# Designing a nanobody against cysteine-rich protein YhjQ

The target was cysteine-rich protein YhjQ from an unclassified Variovorax.

Target sequence: MQDAIKACLDCHSMCLRMAMGYCLERGGRHVEQKHLRLMLNCAELCQTSANFMLSDSPLHGRVCLICAEACEACAKSCEQVGDMRECVEECQRCAKSCRTMT

Starting nanobody, numbered sequentially along the chain: QVQLQESGGGLVQAGGSLRLSCAVSGITFSEIWAYWYRQAPGKQRELVAIIDTDGDTAYADSAKGRFTISRDNTKNTVYLQMDNLKPEDTAVYYCNAKEGYDDYWGQGTQVTVSS

Predicted starting complex, target first:
């Protein structure tokens, strides 16, 4: 559980920072609505998932599954947009951690 | 049209090995994550293994150390090598691919492990 909590918090920070900084500065495909939405959704779900695990909520397993879906979609979008390798890797790690906890 | 076709299931004695294959068509294989799930009679379907687009893997606790997921992008095929099989591994094994929010499933292949 601690590894999944760390992965979620790291992914939250990465997605939010990249969306509001790097992507906005790059423009073009990096600021397409579909891409930014996936990044912001992933950031929000990762923080929520970490909170549910930290509070030992009986719902954390279900929240983690939704978080994994968001991270998988976000990772794919980051791969397609390009030049987001660190974000791709963090989303992949988070998604795998979330899915293997259940 | 996306298709996933599992093969390699069968009857095997406890302690034995099987290698499952999943042939994928109708989608750009190098861009998808691939998954193996299994479902025993009367139980919920459960994750077994994941392989991402970079070839990095993760395993459910029940599979760690015994099962190995791999992919061959030149053959558009995902594999599940299952070693040291136990009767509790008896299930229908499903190949799964995800593309964004789209979810694709094969029909499944039966694995039966006798004691």
């Amino acid at each position: 559980m601690q590894d999944a909590i760390k992965a979620c918090l790291d992914c939250h920070s990465m997605c939010l920072r990249m969306a509001m900084g790097y992507c906005l500065e790059r423009g073009g495909r990096h600021v397409e609505q579909k891409h930014l939405r996936l990044m912001l959704n992933c950031a929000e779900l990762c923080q929520t998932s970490a909170n549910f695990m930290l509070s030992d909520s009986p719902l954390h397993g279900r929240v983690c599954l939704i978080c994994a879906e968001a991270c998988e979609a976000c990772a794919k979008s980051c791969e397609q947009v390009g030049d987001m390798r660190e974000c791709v890797e963090e989303c992949q790690r988070c998604a795998k951690s979330c899915r293997t906890m259940t | 049209q996306v298709q996933l076709q599992e093969s390699g299931g069968g009857l095997v004695q406890a302690g034995g090995s099987l290698r499952l294959s999943c042939a994928v068509s109708g989608i750009t294989f190098s861009e998808i994550w691939a998954y193996w799930y299994r479902q025993a009679p009367g139980k919920q379907r459960e994750l077994v293994a994941i392989i991402d687009t970079d070839g990095d893997t993760a395993y459910a606790d029940s599979a760690k150390g015994r099962f190995t997921i791999s992919r061959d992008n030149t053959k558009n095929t995902v594999y599940l090598q299952m070693d040291n099989l136990k009767p509790e591994d008896t299930a229908v094994y499903y190949c799964n691919a995800k593309e964004g929010y789209d979810d694709y499933w094969g029909q499944g292949t039966q694995v039966t492990v006798s004691s």

All structures and binding outcomes here were computed, and none was measured.

## Trial 1: D54S

The binder mutation D54S, in CDR2, came out behind the starting design in the prediction. D54 had formed a salt bridge with target R85 while lying near the like-charged target E79, and the serine variant had no reliable pose. Losing the bridge may have cost more than easing the repulsion gained. The starting design remained the reference.

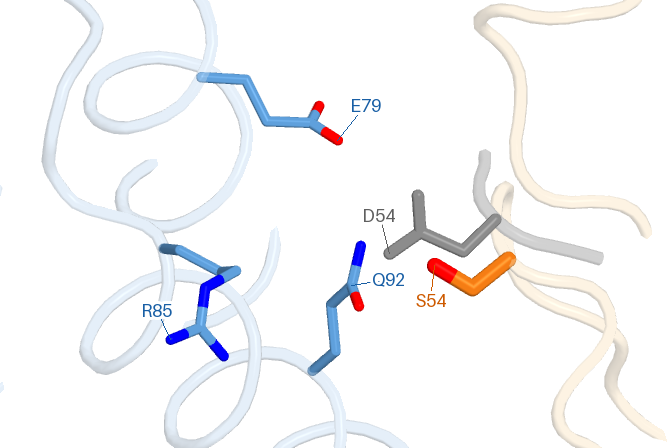
Binder D54S with target E79, R85 and Q92, showing the old side chain in gray, the new in orange and target residues in blue. In every panel, a dashed line is a polar contact in that particular model; the text counts only contacts that most of the models share.

## Trial 2: W33Q and Y35H

Together, the CDR1 mutations W33Q and Y35H fell behind the reference in the prediction. Binder W33 had rested against target E72, Q92, A95 and K96, while binder Y35 had touched and hydrogen-bonded to that same E72. The variant could not be placed with confidence. Smaller polar side chains probably covered this surface less well, though neither mutation could be blamed individually.

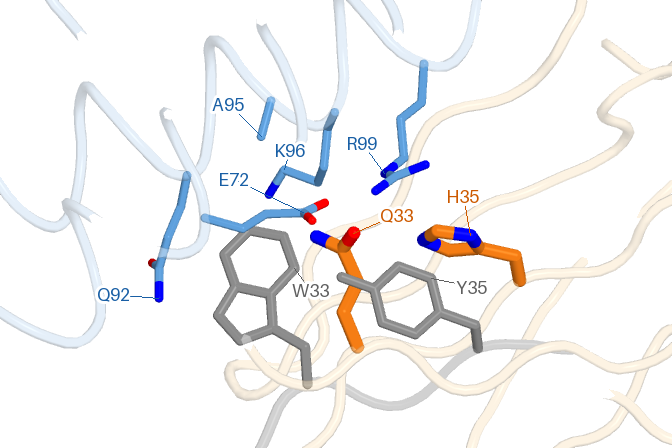
Binder W33Q and Y35H with target E72, Q92, A95, K96 and R99.

## Trial 3: D102S

The prediction put D102S, in CDR3, behind the reference. Binder D102 had made no consistent contact with the target, yet the serine variant lacked a dependable pose. The contacts did not explain this result.

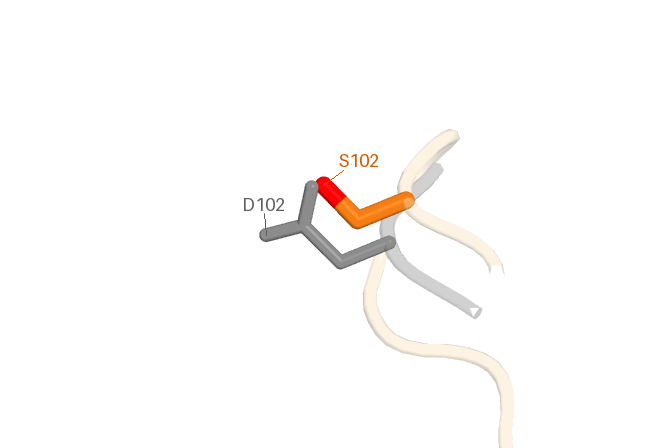
Binder D102S, with no target residue near enough to draw.

## Trial 4: W33V

W33V, in CDR1, also came out behind in the prediction. The tryptophan had spanned target E72, Q92, A95 and K96, and with valine the binding geometry became uncertain. This single mutation suggested that a small hydrophobic side chain could not stand in for the broad indole ring.

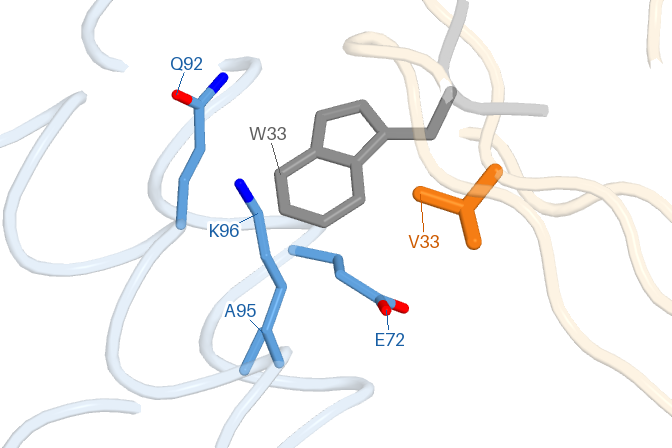
Binder W33V with target E72, Q92, A95 and K96.

## Trial 5: Y35V

With Y35V in CDR1, the design trailed the reference in the prediction. The tyrosine had both packed against target E72 and hydrogen-bonded to it. Valine is shorter and has no hydroxyl to offer a carboxylate, which may be why no convincing complex emerged.

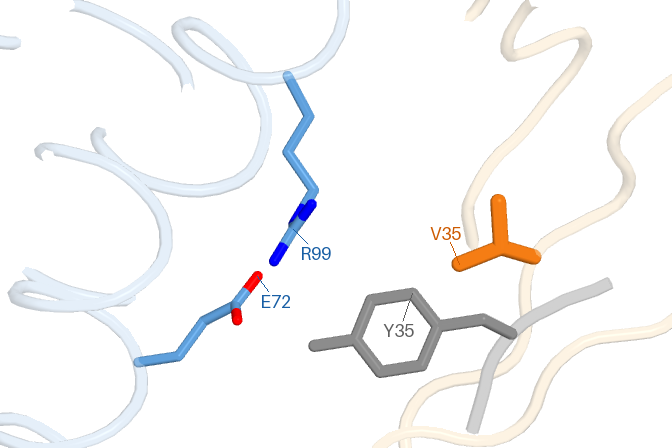
Binder Y35V with target E72 and R99.

## Trial 6: D52N

The CDR2 mutation D52N finished behind the reference in the prediction. Binder D52 had lain against target Q92 and formed a salt bridge with target K96, whereas the variant had no trustworthy placement. Asparagine keeps roughly the shape of aspartate, so the negative charge was probably what mattered.

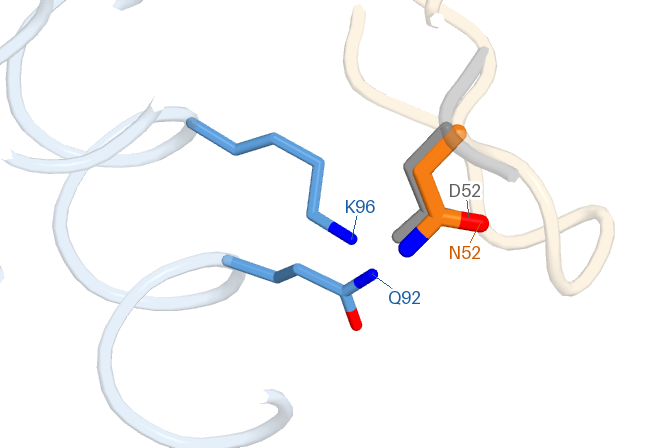
Binder D52N, laid onto the reference pose, with target Q92 and K96.

## Trial 7: I50K and K98Q

Pairing I50K in CDR2 with K98Q in CDR3 left the design behind in the prediction. Binder I50 had packed against target K96 and R99, and binder K98 had sat near the positive charge of that arginine. The new contacts could not be established. K98Q should have eased one repulsion while I50K plausibly created another, but their effects were not separated.

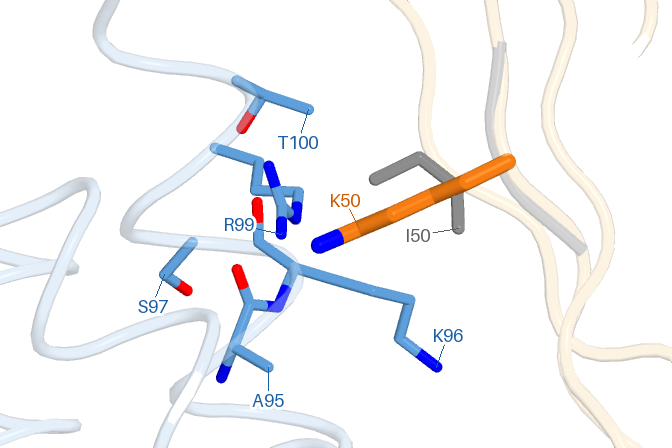
Binder I50K, laid onto the reference pose, with target A95, K96, S97, R99 and T100.

## Trial 8: D54R and Y101Q

D54R in CDR2 and Y101Q in CDR3 jointly came out behind in the prediction. Binder D54 had paired with target R85, and binder Y101 had covered target L38 and A73. The variant's position on the target was unresolved. Facing one arginine with another, taking a ring off a nonpolar patch, or both could have been responsible.

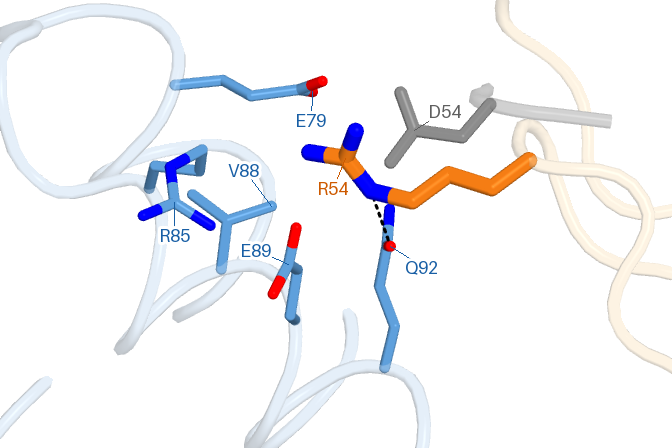
Binder D54R with target E79, R85, V88, E89 and Q92.

## Trial 9: D52Y and D54P

The prediction placed the CDR2 pair D52Y and D54P behind the reference. The two aspartates had formed salt bridges with target K96 and R85, respectively, and no credible pose was found without them. Neither replacement is charged, so lost electrostatic attraction was a likely cause.

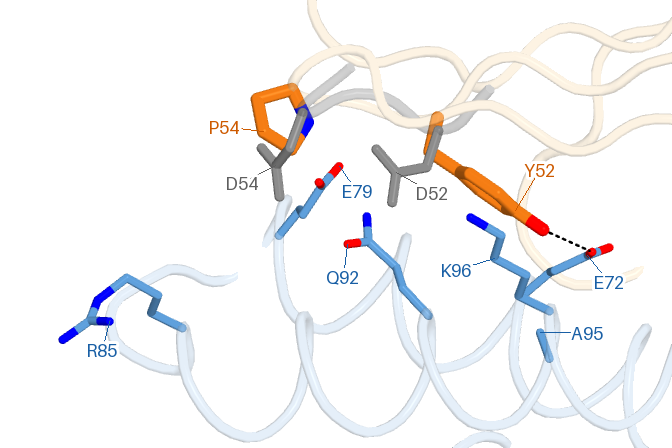
Binder D52Y and D54P with target E72, E79, R85, Q92, A95 and K96.

## Trial 10: D52P

On its own, D52P in CDR2 fell behind the reference in the prediction. The aspartate's contacts with target Q92 and K96 gave way to an uncertain interface. Proline may have distorted the loop, but like asparagine and tyrosine before it, it also lacked a charge to pair with the target lysine.

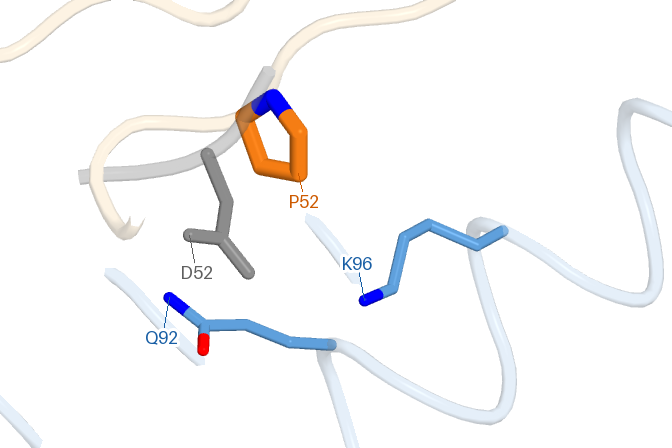
Binder D52P with target Q92 and K96.

## Trial 11: W33Y and E99Q

A variant carrying W33Y in CDR1 and E99Q in CDR3 came out behind in the prediction. Binder W33 had covered the patch around target A95, and binder E99 had lain along target K76 in a salt bridge. The model offered no firm replacement contacts. Either the smaller ring or the neutralized charge could have contributed.

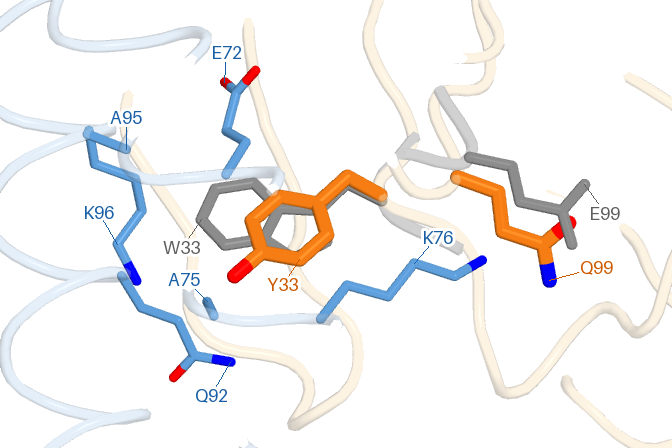
Binder W33Y and E99Q, laid onto the reference pose, with target E72, A75, K76, Q92, A95 and K96.

## Trial 12: Y101N

Y101N, in CDR3, landed behind the reference in the prediction. The tyrosine had rested on target L38 and A73, while the asparagine variant could not be reliably positioned. A short polar amide seemed a poor match for those nonpolar side chains.

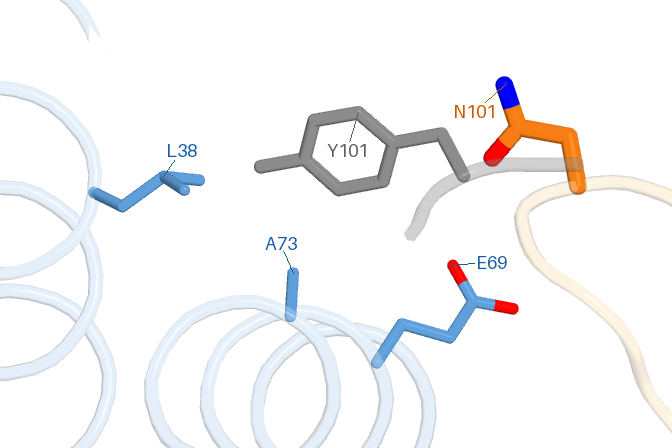
Binder Y101N with target L38, E69 and A73.

## Trial 13: Y35R

The prediction ranked Y35R, in CDR1, behind the reference. Arginine could in principle have replaced the tyrosine's hydrogen bond to target E72 with a salt bridge, but no well-defined complex resulted. Taken with Y35V, this suggested that the site favored the shape and hydroxyl of tyrosine even over a complementary charge.

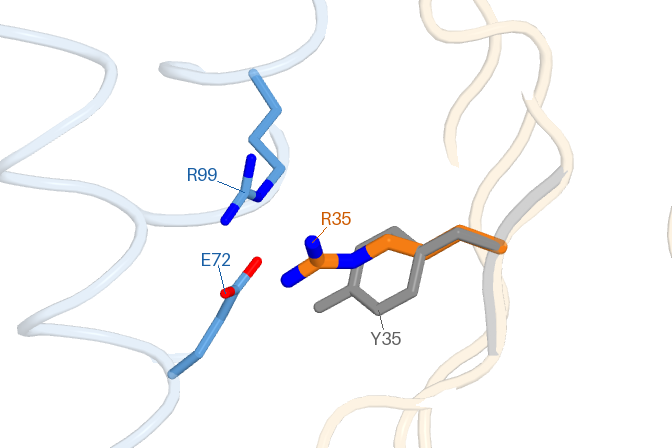
Binder Y35R, laid onto the reference pose, with target E72 and R99.

## Trial 14: D54W and Y59N

Combining D54W and Y59N in CDR2 put the design behind in the prediction. Binder D54 had bridged to target R85, whereas binder Y59 had only grazed target T100. The variant's pose was doubtful. Loss of the bridge fitted every replacement of D54, although an effect of Y59N could not be excluded.

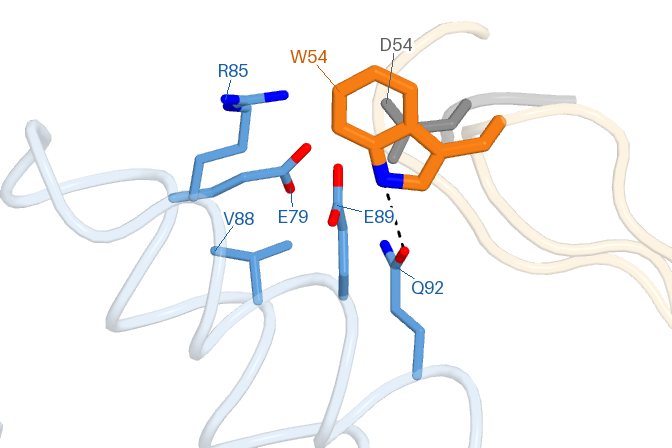
Binder D54W with target E79, R85, V88, E89 and Q92.

## Trial 15: T57P

The CDR2 mutation T57P came out ahead of the reference in the prediction. Threonine and proline alike made only marginal contact with target K96, so the contacts did not explain the gain. Proline may have steadied the local backbone. The T57P design became the reference.

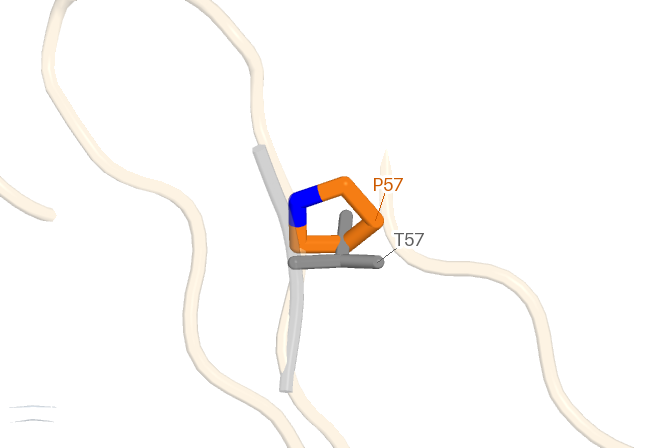
Binder T57P, with no target residue near enough to draw.

## Trial 16: K98R and G100W

With K98R and G100W in CDR3, the design came out far ahead in the prediction. Binder K98 had merely sat near the like-charged target R99. Arginine kept that neighbor but also packed against target E69 and formed salt bridges with target E69 and E72. Its longer reach and broad guanidinium group probably suited this acidic pair.

Binder G100 had only brushed target K76, whereas tryptophan lay against target K34, L38, A73, K76, S77 and Q80. The indole apparently covered helical surface that glycine had left open. Binder Y101 also gained contact with target E69. Neither mutation was tested alone, so the credit belonged to the pair, and both joined T57P in the new reference.

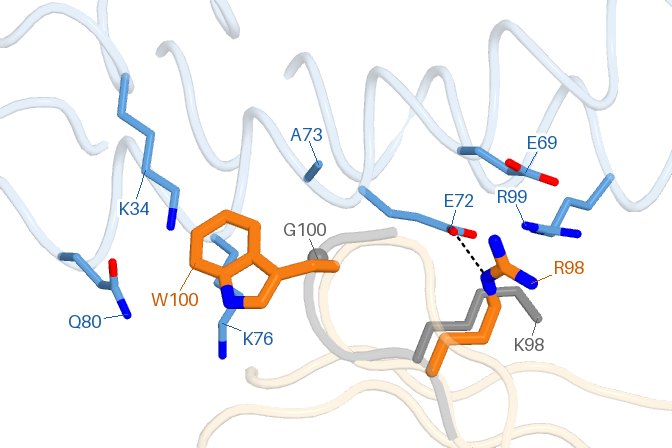
Binder K98R and G100W with target K34, E69, E72, A73, K76, Q80 and R99.

## Trial 17: T53L

T53L, in CDR2, fell behind the new reference in the prediction. The threonine had hydrogen-bonded to target E79 and Q92. Leucine packed against target Q92 and made a backbone hydrogen bond to it, but the bond to target E79 disappeared. The added packing apparently did not repay the loss of a hydroxyl at this polar site.

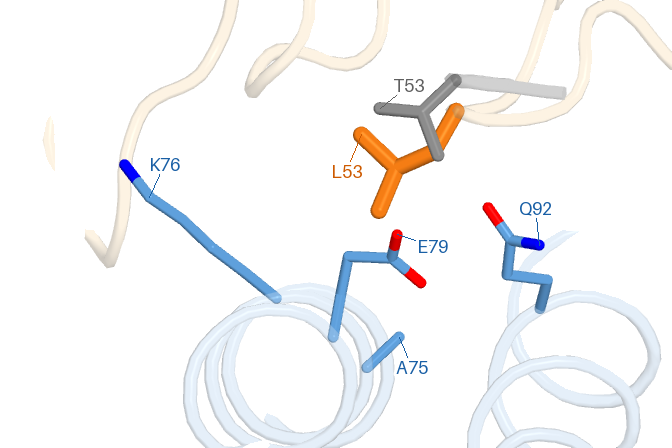
Binder T53L with target A75, K76, E79 and Q92.

## Trial 18: R98W and E99Q

The CDR3 mutations R98W and E99Q left the design far behind in the prediction. Binder R98 had formed salt bridges with target E69 and E72, and binder E99 with target K76. No dependable binding mode remained. Removing both charges probably undid the loop's match to this mixed-charge surface, though each mutation's share was unknown.

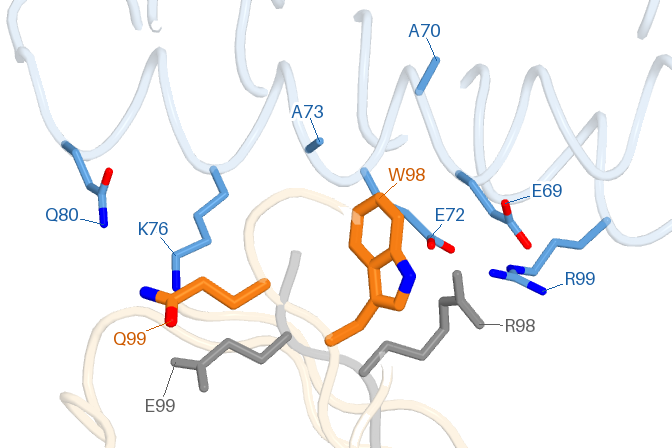
Binder R98W and E99Q with target E69, A70, E72, A73, K76, Q80 and R99.

## Trial 19: P57F and Y101D

P57F in CDR2 with Y101D in CDR3 came out far behind in the prediction. Binder P57 had scarcely reached target K96, while binder Y101 had packed against target L38, E69 and A73. The variant's interface could not be assigned. Aspartate removed the ring and would have brought a negative charge near target E69, but losing the proline may also have mattered.

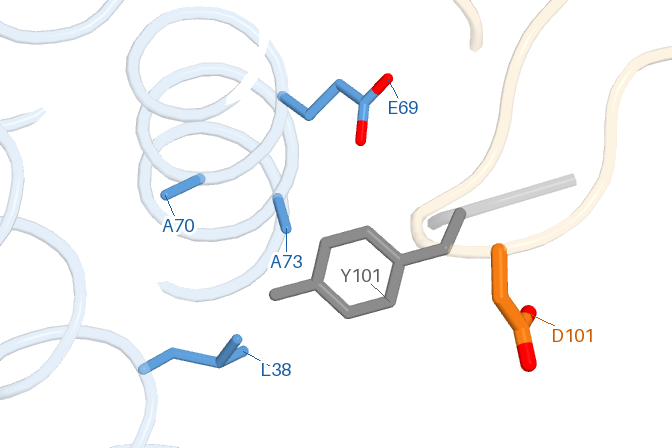
Binder Y101D with target L38, E69, A70 and A73.

## The best design

The best design carried T57P, K98R and G100W. It came out far ahead of the starting nanobody in the prediction, with a confidently modelled interface on the target's helices.

Final sequence: QVQLQESGGGLVQAGGSLRLSCAVSGITFSEIWAYWYRQAPGKQRELVAIIDTDGDPAYADSAKGRFTISRDNTKNTVYLQMDNLKPEDTAVYYCNAREWYDDYWGQGTQVTVSS

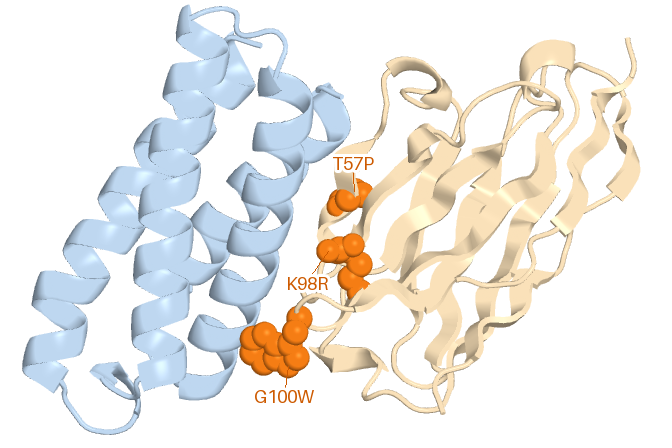
The whole final complex, with the target in pale blue, the binder in pale orange and side chains that differ from the start as orange spheres.

## What this target wants from a binder

In CDR3, the predictions favored complementary charges next to large aromatics. Binder R98 paired with target E69 and E72, and binder E99 with target K76, while binder W100 and Y101 covered the surface around target L38 and A73.

In CDR1, they favored tryptophan at 33 for broad packing and tyrosine at 35 for its hydrogen bond to target E72. In CDR2, they favored aspartates at 52 and 54 facing target K96 and R85, a hydrogen-bonding threonine at 53, and proline at 57 despite its minimal contact. Binder L47, I50 and A58 added packing along target K96, R99 and T100, and binder E31 formed a salt bridge with target K76, although none of these was tested alone.

The predictions disfavored shrinking the interface aromatics, removing salt-bridging charges and putting leucine in place of binder T53. New charges beside like-charged target residues also fared poorly, but were tried only in paired mutations. Even binder D102, without a steady contact, was preferred to serine.